# Minibinder design review: anti-sigma factor antagonist

The target was the anti-sigma factor antagonist from an Oscillospiraceae bacterium.

Target sequence: MIKNEYRFEAKKRDWLLLVRLFGEIDHHSAAYLREELDKLILKERPKRLVLDLSCIEFMDSAGLGLLLGRLRLMRDIGGVMALTRPNKGILKILRLSGMERFMEIDGEQAKGDR

Starting binder sequence: SLQKIAKKYFDKFVDYFDKGDKEGIKKTLQEYAKLKGIKNPEKLTKKQLAEVLGKIIKDANPKFAGEGFSAEQKEFYMKVLD

Backbone model:
């Protein structure tokens, strides 16, 4: 039995979809999140997706793949994606992967996003 | 052209990276390297494959052309290929 404590909360306001992620994003939870987030994004088709990372304790390369895949999905539907409130450990991983080149983090615009 | 082709390869990379499919990532990078004239793409090291990814991103998004991957970012993607 696979036990996954991972969950998310979503709130839509106008063209904004805000999703707060909880727990850890590893290989197992990323697969679940990929499917659930894709369903939500395609249903709501927001102009802006914000992933709130304030409740994420840990993330590995599977989590980074999840972020890039959702960024691409958002671009495919003509929207944009941003991340907010990563803790210091998560922010370090985001920077090591070059994620700030692709999306806004904590209000910092992605390089070349203008 | 080149930009459209590179964009297709970047999209393939993202798909495989999203799924955690390391072999798919490797093959995607090798195929692009072959397209760019590398004769023995299967012999490329992980460092060289990370450099190919940087080239794909550069070719697909000319706006990023002056910013290529840093040494640390290349090292990160080398580890992804492990």
């Amino acid at each position: 039995m696979i036990k996954n404590e991972y969950r998310f909360e979503a709130k839509k306001r106008d063209w904004l979809l805000l999703v707060r992620l909880f727990g850890e994003i590893d290989h197992h939870s990323a697969a679940y999140l990929r499917e659930e987030l894709d369903k939500l994004i395609l249903k709501e088709r927001p102009k802006r997706l914000v992933l709130d990372l304030s409740c994420i304790e840990f993330m590995d390369s599977a989590g980074l793949g999840l972020l890039l895949g959702r960024l691409r999905l958002m671009r495919d539907i003509g929207g944009v994606m941003a991340l907010t409130r990563p803790n210091k450990g998560i922010l370090k991983i985001l920077r090591l992967s070059g994620m700030e080149r692709f999306m806004e983090i904590d209000g910092e615009q992605a390089k070349g996003d203008r | 052209s080149l930009q459209k082709i590179a964009k297709k390869y970047f999209d393939k990379f993202v798909d495989y990276f999203d799924k955690g499919d390391k072999e798919g990532i490797k093959k995607t990078l090798q195929e692009y390297a072959k397209l760019k004239g590398i004769k023995n793409p299967e012999k490329l090291t992980k460092k060289q494959l990370a450099e190919v990814l940087g080239k794909i991103i550069k070719d697909a998004n000319p706006k990023f052309a002056g910013e290529g991957f840093s040494a640390e970012q290349k090292e990160f993607y080398m580890k992804v290929l492990d």

All structures and changes in binding described here were computed predictions, and none was measured.

## Helix 1, helix 4 and the loop before helix 4

Round 1 mutated Glu67 to Asp, shortening an acidic side chain in a binder loop. The starting design, which served as the baseline, could not be placed reliably on the target, so the contacts of Glu67 were unknown. The predicted verdict was that binding held steady. The variant's placement was also uncertain, and the mutation was not kept.

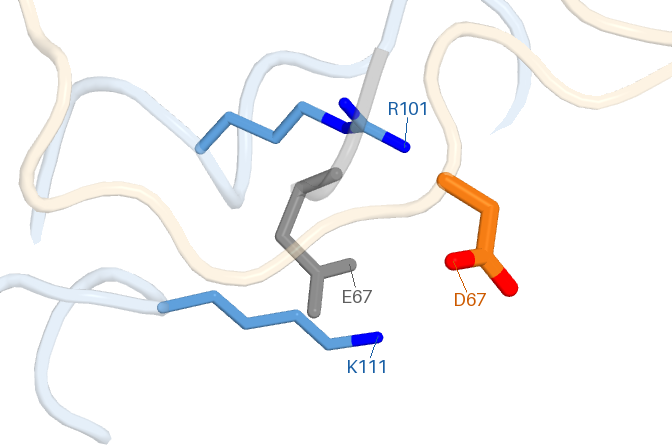
Glu67 to Asp, with the old side chain in gray, the new one in orange, and target Arg101 and Lys111 in blue. These views use one predicted model apiece and draw its polar contacts as dashes; only those that persist from model to model count as bonds in the text.

Round 2 changed Phe17 to Asn in binder helix 1, replacing an aromatic ring of unknown contacts with a small amide. If tested, this variant would be expected to come out behind the baseline. No dependable structure emerged to explain why, and it was dropped.

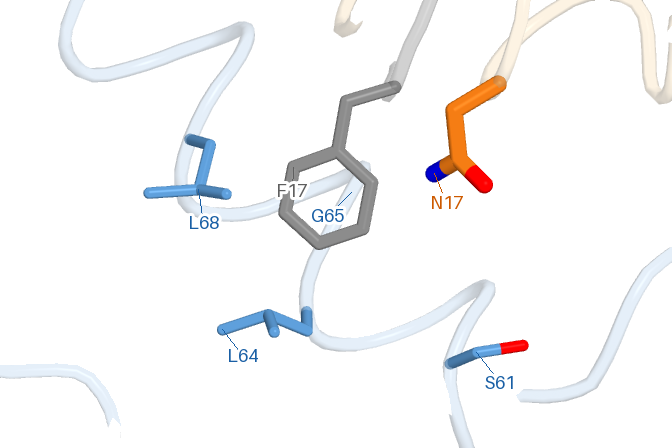
Phe17 to Asn, with target Ser61, Leu64, Gly65 and Leu68.

Round 3 tried Phe17 to Ala, cutting the same ring back to a methyl group. Predicted target engagement was comparable to the baseline, which stayed unchanged. The complex remained ill defined, but the result suggested that the ring contributed little overall.

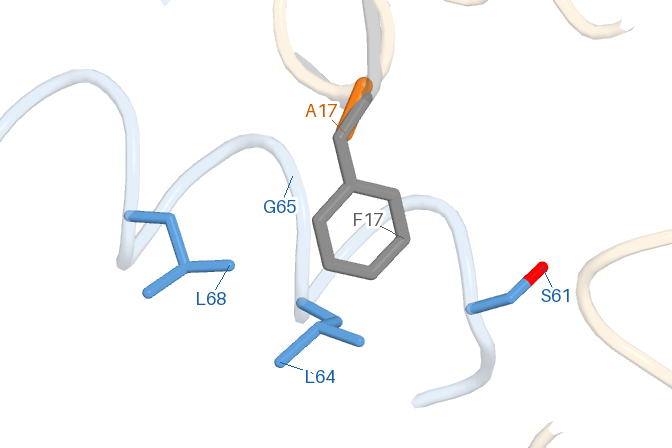
Phe17 to Ala, with target Ser61, Leu64, Gly65 and Leu68.

Round 4 mutated Tyr77 to Met in binder helix 4, exchanging a phenol with no assigned partners for a flexible thioether. Placed in the baseline, it shifted modelled binding unfavorably and was discarded. No trustworthy contacts were available to account for this.

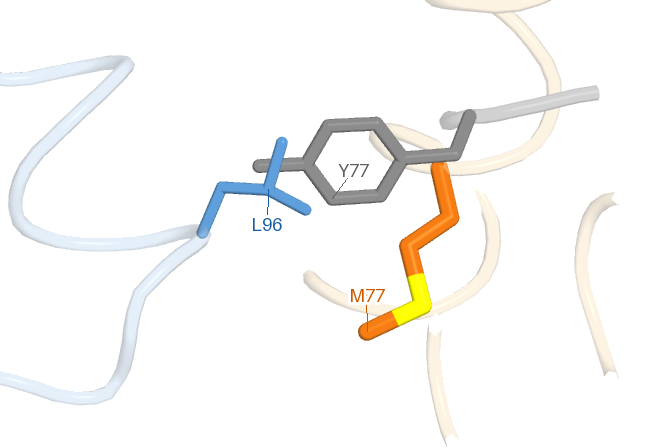
Tyr77 to Met near target Leu96, with the old binder laid onto the new pose.

Round 5 combined Lys7 to Gln with Phe17 to Leu, both in binder helix 1 and both at positions without established contacts. Predicted affinity increased, and the double mutant became the baseline. The binder now took a definite position, with Leu17 resting against target Leu64 and Gly65, while Gln7 made no consistent contact. A branched hydrocarbon plausibly suited that patch of target helix, although neither mutation was tried alone and the credit could not be divided.

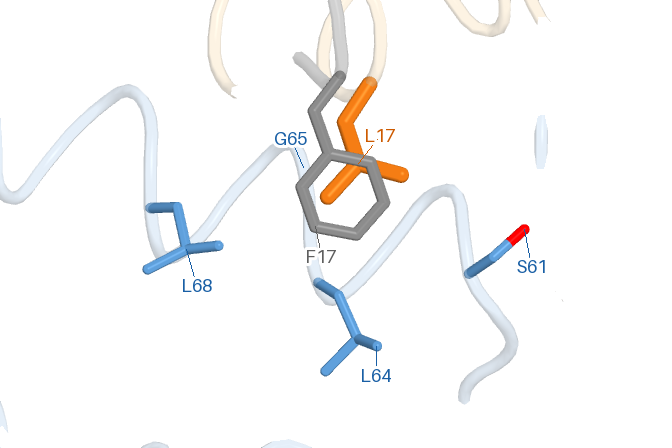
Phe17 to Leu, with target Ser61, Leu64, Gly65 and Leu68.

Round 6 changed Phe76 to Trp in binder helix 4, where the phenyl ring sat among target Leu64, Ile93, Leu96 and Ser97. The computed verdict was that binding worsened, so Phe76 stayed. The binder lost its defined placement, perhaps because the larger indole fitted this mostly nonpolar site poorly.

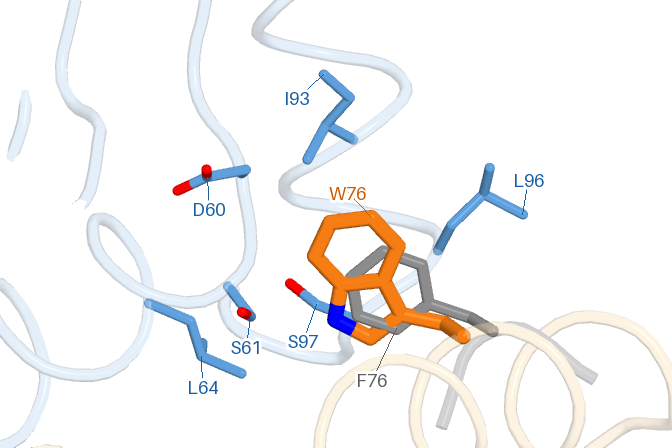
Phe76 to Trp, with target Asp60, Ser61, Leu64, Ile93, Leu96 and Ser97.

Round 7 mutated binder Leu17 to Tyr at its contact with target Leu64 and Gly65. In a test, the variant would be expected to fall far behind the baseline, and it was rejected. No reliable complex remained. Since glycine lets a partner approach close to the backbone, there may have been too little room for a long, rigid ring.

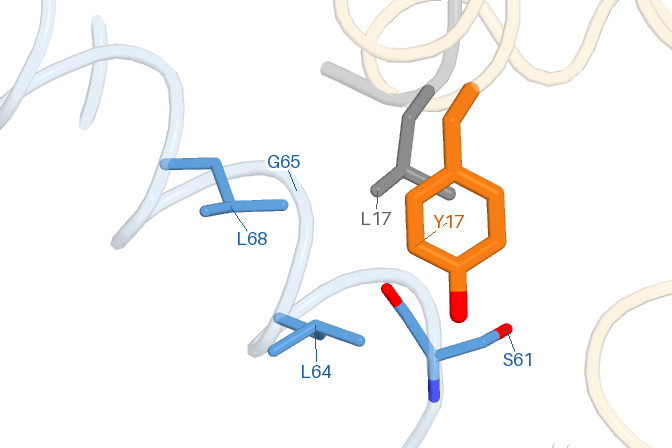
Leu17 to Tyr, with target Ser61, Leu64, Gly65 and Leu68.

Round 8 changed binder Tyr77 to Trp. The tyrosine lay against target Ser97 and hydrogen bonded to its backbone. Modelled engagement improved, and Trp77 joined the baseline. The tryptophan preserved those interactions and also reached target Leu64. Its indole probably helped by offering a broader nonpolar face while still donating a hydrogen bond, which the earlier methionine side chain could not do.

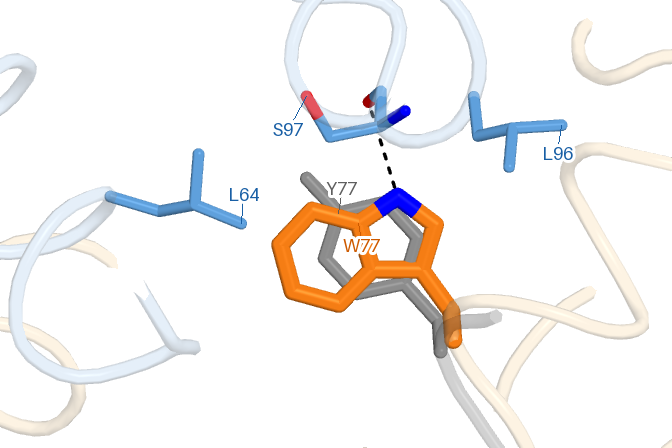
Tyr77 to Trp, with target Leu64, Leu96 and Ser97.

Round 9 mutated Phe13 to Leu in binder helix 1, where the ring only grazed target Leu68. In the baseline, this shifted predicted binding very unfavorably, and Phe13 was retained. The variant had no settled position on the target. Such a light contact did not explain so large a loss, though the ring may have supported the binder's own fold.

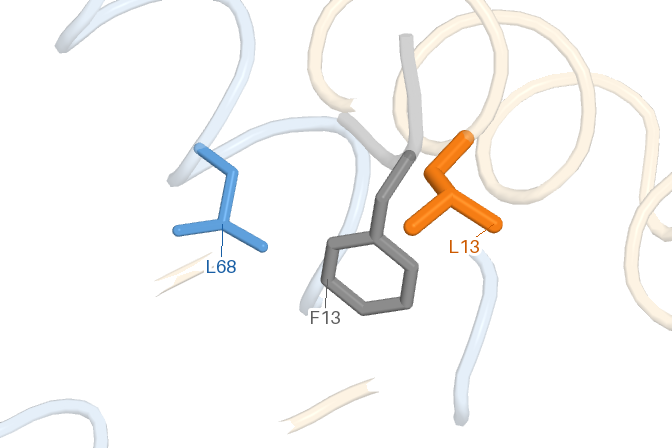
Phe13 to Leu, with target Leu68.

Round 10 repeated Phe76 to Trp, now beside binder Trp77. The phenylalanine still touched target Leu64, Ile93, Leu96 and Ser97. Computed affinity decreased, and the baseline stood. This time the complex was interpretable: Trp76 touched target Ser61, Leu64, Leu96 and Ser97, but no longer Ile93. The bigger ring seemed to have traded a hydrophobic partner for a less useful polar one.

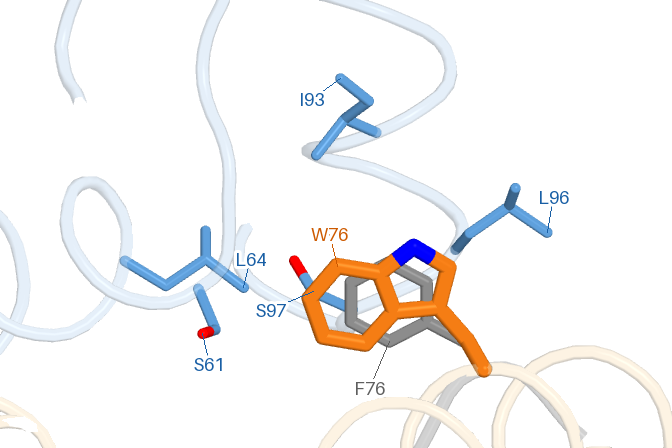
Phe76 to Trp, with target Ser61, Leu64, Ile93, Leu96 and Ser97.

Round 11 changed binder Leu17 to Trp, putting the largest side chain where leucine met target Leu64 and Gly65. The predicted verdict was much worse binding, and Leu17 remained. As with tyrosine, the binder could not be positioned with confidence, which supported the inference that this patch had little space for bulky rings.

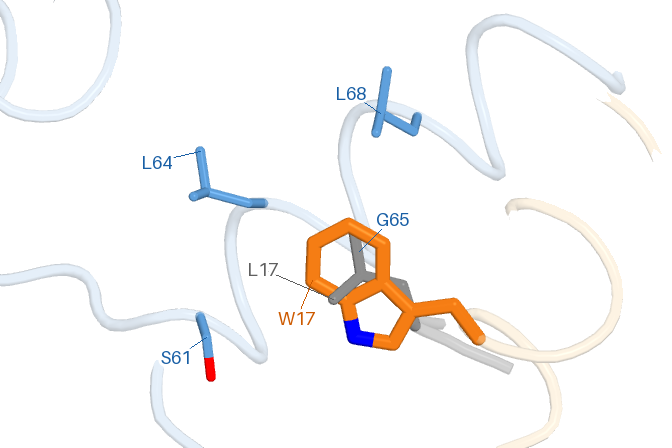
Leu17 to Trp, with target Ser61, Leu64, Gly65 and Leu68.

## The target surface from Ile93 to Arg101

Round 12 paired Phe69 to Lys in the binder loop with Gln73 to Asp in helix 4. Phe69 brushed target Ser97 and Arg101. Gln73 leaned on target Leu96 and hydrogen bonded to target Arg101 and the backbone of Arg95. If tested, the pair would be expected to trail the baseline by a wide margin, and neither mutation was kept.

The variant gave no credible arrangement. An aspartate side chain cannot replace glutamine as a donor to a backbone carbonyl, and losing the phenyl ring might have loosened the loop, but the two effects were not separated.

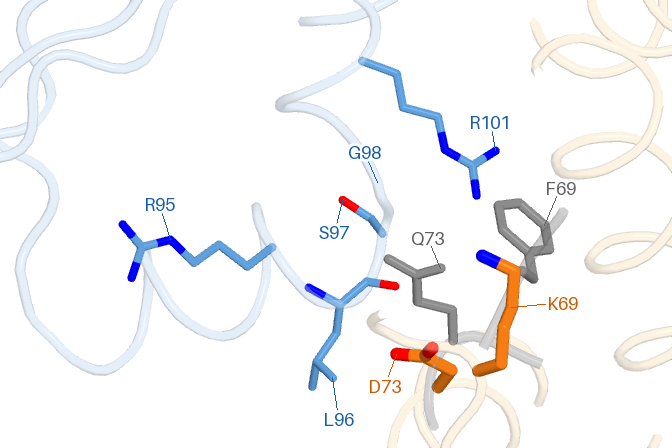
Gln73 to Asp and Phe69 to Lys, with target Arg95, Leu96, Ser97, Gly98 and Arg101.

Round 13 mutated Gly66 to Trp at a binder loop position with no lasting target contact. Predicted engagement was reduced, so the glycine stayed. Trp66 lay against target Arg101 and binder Leu17 reached target Ser61, but backbone hydrogen bonds were lost from binder Asp11 to target Arg72 and from binder Gly68 to target Arg101. Replacing a flexible glycine may have reshaped the loop at a cost that the added packing did not repay.

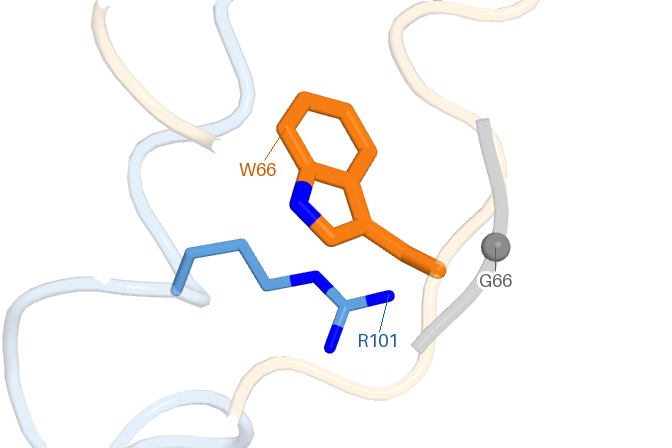
Gly66 to Trp, with target Arg101.

Round 14 changed binder Phe76 to Leu, shrinking the residue that spanned target Leu64, Ile93, Leu96 and Ser97. Introduced into the baseline, it moved modelled binding sharply downward and was set aside. Leucine reached only target Leu96 and Ser97, and binder Gln73 lost its hydrogen bond to the target Arg95 backbone. Taken with the tryptophan results, this suggested that phenylalanine had the size and shape to bridge both target helices and reach Ile93.

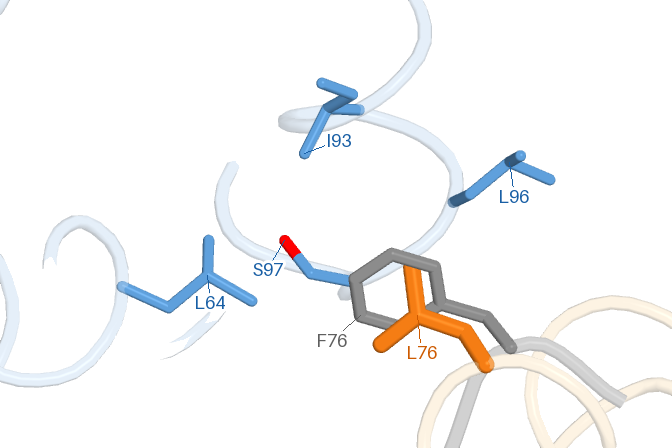
Phe76 to Leu, with target Leu64, Ile93, Leu96 and Ser97.

Round 15 mutated binder Gln73 to Lys, placing a longer, positive side chain where the amide had engaged target Leu96, Arg101 and the Arg95 backbone. Predicted affinity increased greatly, and this variant became the baseline.

Lys73 gave up the glutamine's contacts and settled against target Gly98. Elsewhere, binder Phe10 and Ile57 gained packing against target Met99, and binder Asp11 formed a salt bridge with target Arg75, while the backbone hydrogen bond from binder Gly68 to target Arg101 disappeared. Lysine formed no salt bridge itself, so the benefit probably came from a reseating of the binder that covered the hydrophobic methionine more fully.

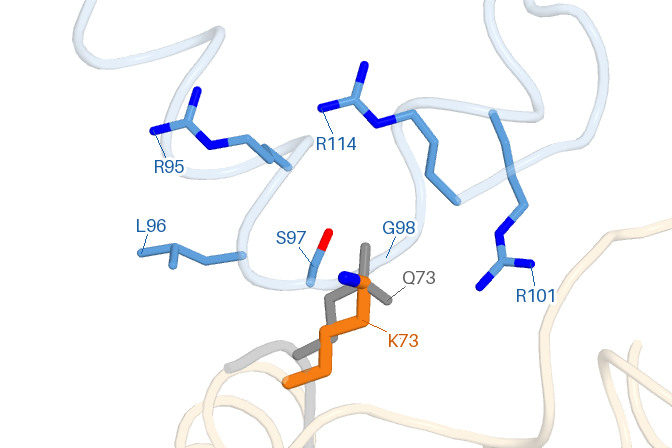
Gln73 to Lys, with target Arg95, Leu96, Ser97, Gly98, Arg101 and Arg114.

## Around target Met99 and Arg72

Round 16 changed Leu53 to Ile in binder helix 3, where leucine made glancing contact with target Met99. The computed verdict was weaker binding, and Leu53 was kept. Ile53 had no persistent target contact. Binder Asp18 gained packing against target Gly69 and binder Glu67 formed a salt bridge with target Arg101, but binder Lys73 also came close to that arginine. Repulsion between the positive charges, or a poorer fit of the beta-branched residue in the helix, may have outweighed the gains.

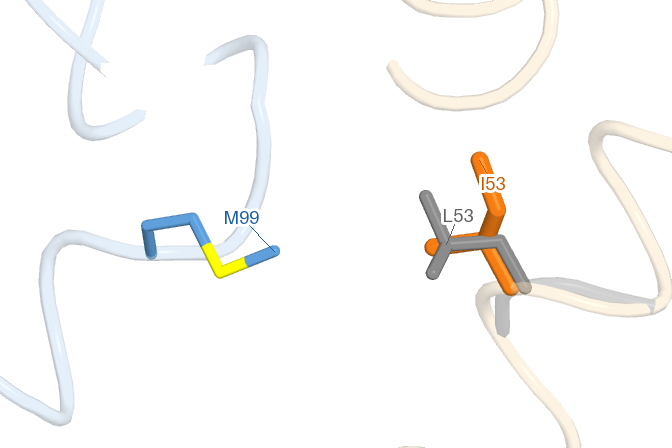
Leu53 to Ile, with target Met99.

Round 17 mutated Phe10 to Tyr in binder helix 1, adding a hydroxyl to a ring nestled against target Met99 and Phe102. On testing, it would be expected to finish far behind the baseline, and it was not adopted. Tyr10 only skimmed target Leu68 and Phe102. Binder Lys73 picked up target Leu96, but binder Asp11, Asp18 and Ile57 lost their respective interactions with target Arg75, Arg34 and Met99. The hydroxyl was probably hard to bury in this nonpolar cluster and displaced the helix.

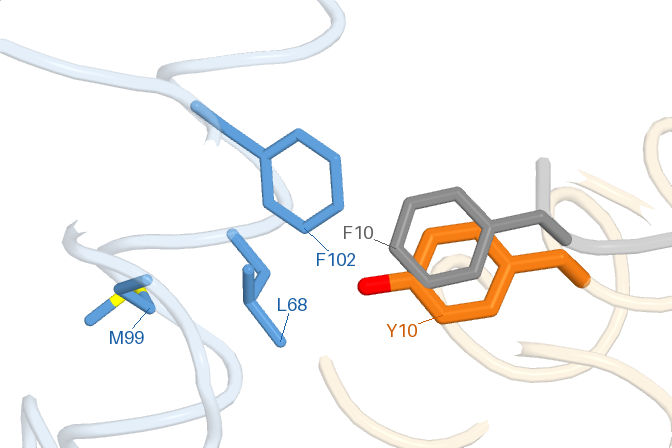
Phe10 to Tyr, with target Leu68, Met99 and Phe102.

Round 18 changed Asp15 to Tyr in binder helix 1, removing a salt bridge with target Arg72. Modelled engagement was about the same, and the baseline kept Asp15. Tyr15 found no regular partner, and binder Lys19 moved near the similarly charged target Arg34. The salt bridge therefore appeared to be worth little, as is common for ion pairs exposed to water.

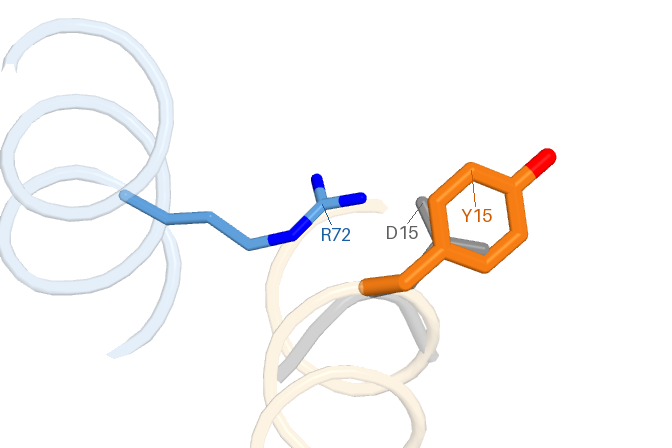
Asp15 to Tyr, with target Arg72.

Round 19 mutated binder Trp77 to Phe. The indole contacted target Leu64, Ser97 and Met99 and hydrogen bonded to the Ser97 backbone. Predicted affinity fell steeply relative to the baseline, so Trp77 stayed. The variant had no well-defined binding position. Phenylalanine, like methionine, is smaller than tryptophan and lacks a side-chain donor, suggesting that this site favored a broad ring able to hydrogen bond.

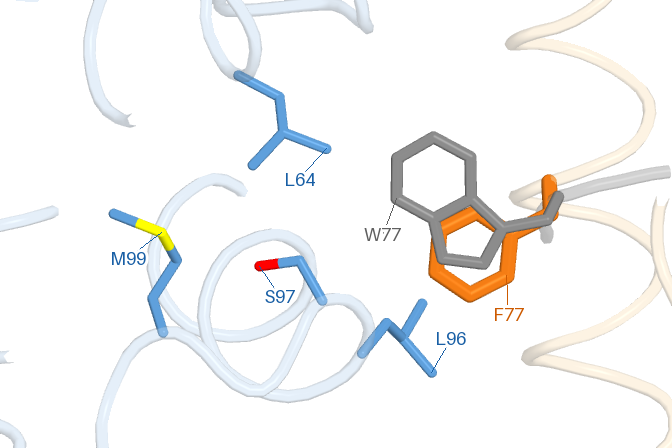
Trp77 to Phe, with target Leu64, Leu96 and Ser97.

## The whole interface

The best design was the baseline from round 15, carrying Lys7 to Gln, Phe17 to Leu, Gln73 to Lys and Tyr77 to Trp. It was predicted to bind far better than the start, with a confidently modelled interface.

Final binder sequence: SLQKIAQKYFDKFVDYLDKGDKEGIKKTLQEYAKLKGIKNPEKLTKKQLAEVLGKIIKDANPKFAGEGFSAEKKEFWMKVLD

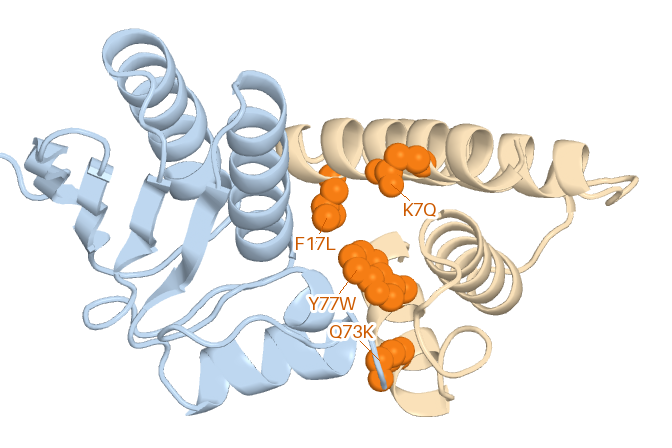
The final complex, with the target in pale blue, the binder in pale orange, and side chains that differ from the start as orange spheres.

The predictions favored a binder that covered the target's nonpolar surface, formed by Leu64, Leu68, Ile93, Leu96, Met99 and Phe102, with closely fitted side chains. In binder helix 4, that meant phenylalanine at 76 and tryptophan at 77, the latter also bonding to the target Ser97 backbone. Lysine was preferred at 73, apparently for its effect on the wider interface. In binder helix 1, the preferred residues were leucine at 17, against target Leu64 and Gly65, and phenylalanine at 10 and 13, both against target Met99.

Binder Ile57 and Phe64 added packing on target Phe102, while binder Asp11, Asp15 and Asp18 paired with target Arg75, Arg72 and Arg70, respectively. Of these binder residues only Asp15 was varied, and it appeared dispensable.

The predictions also favored keeping binder Leu53 and Gly66. They argued against Asn, Tyr or Trp at binder position 17, a hydroxyl on the ring at 10, leucine at 13, a smaller or larger side chain at 76, the combination of Lys69 and Asp73, and a side chain at 77 that could not donate a hydrogen bond.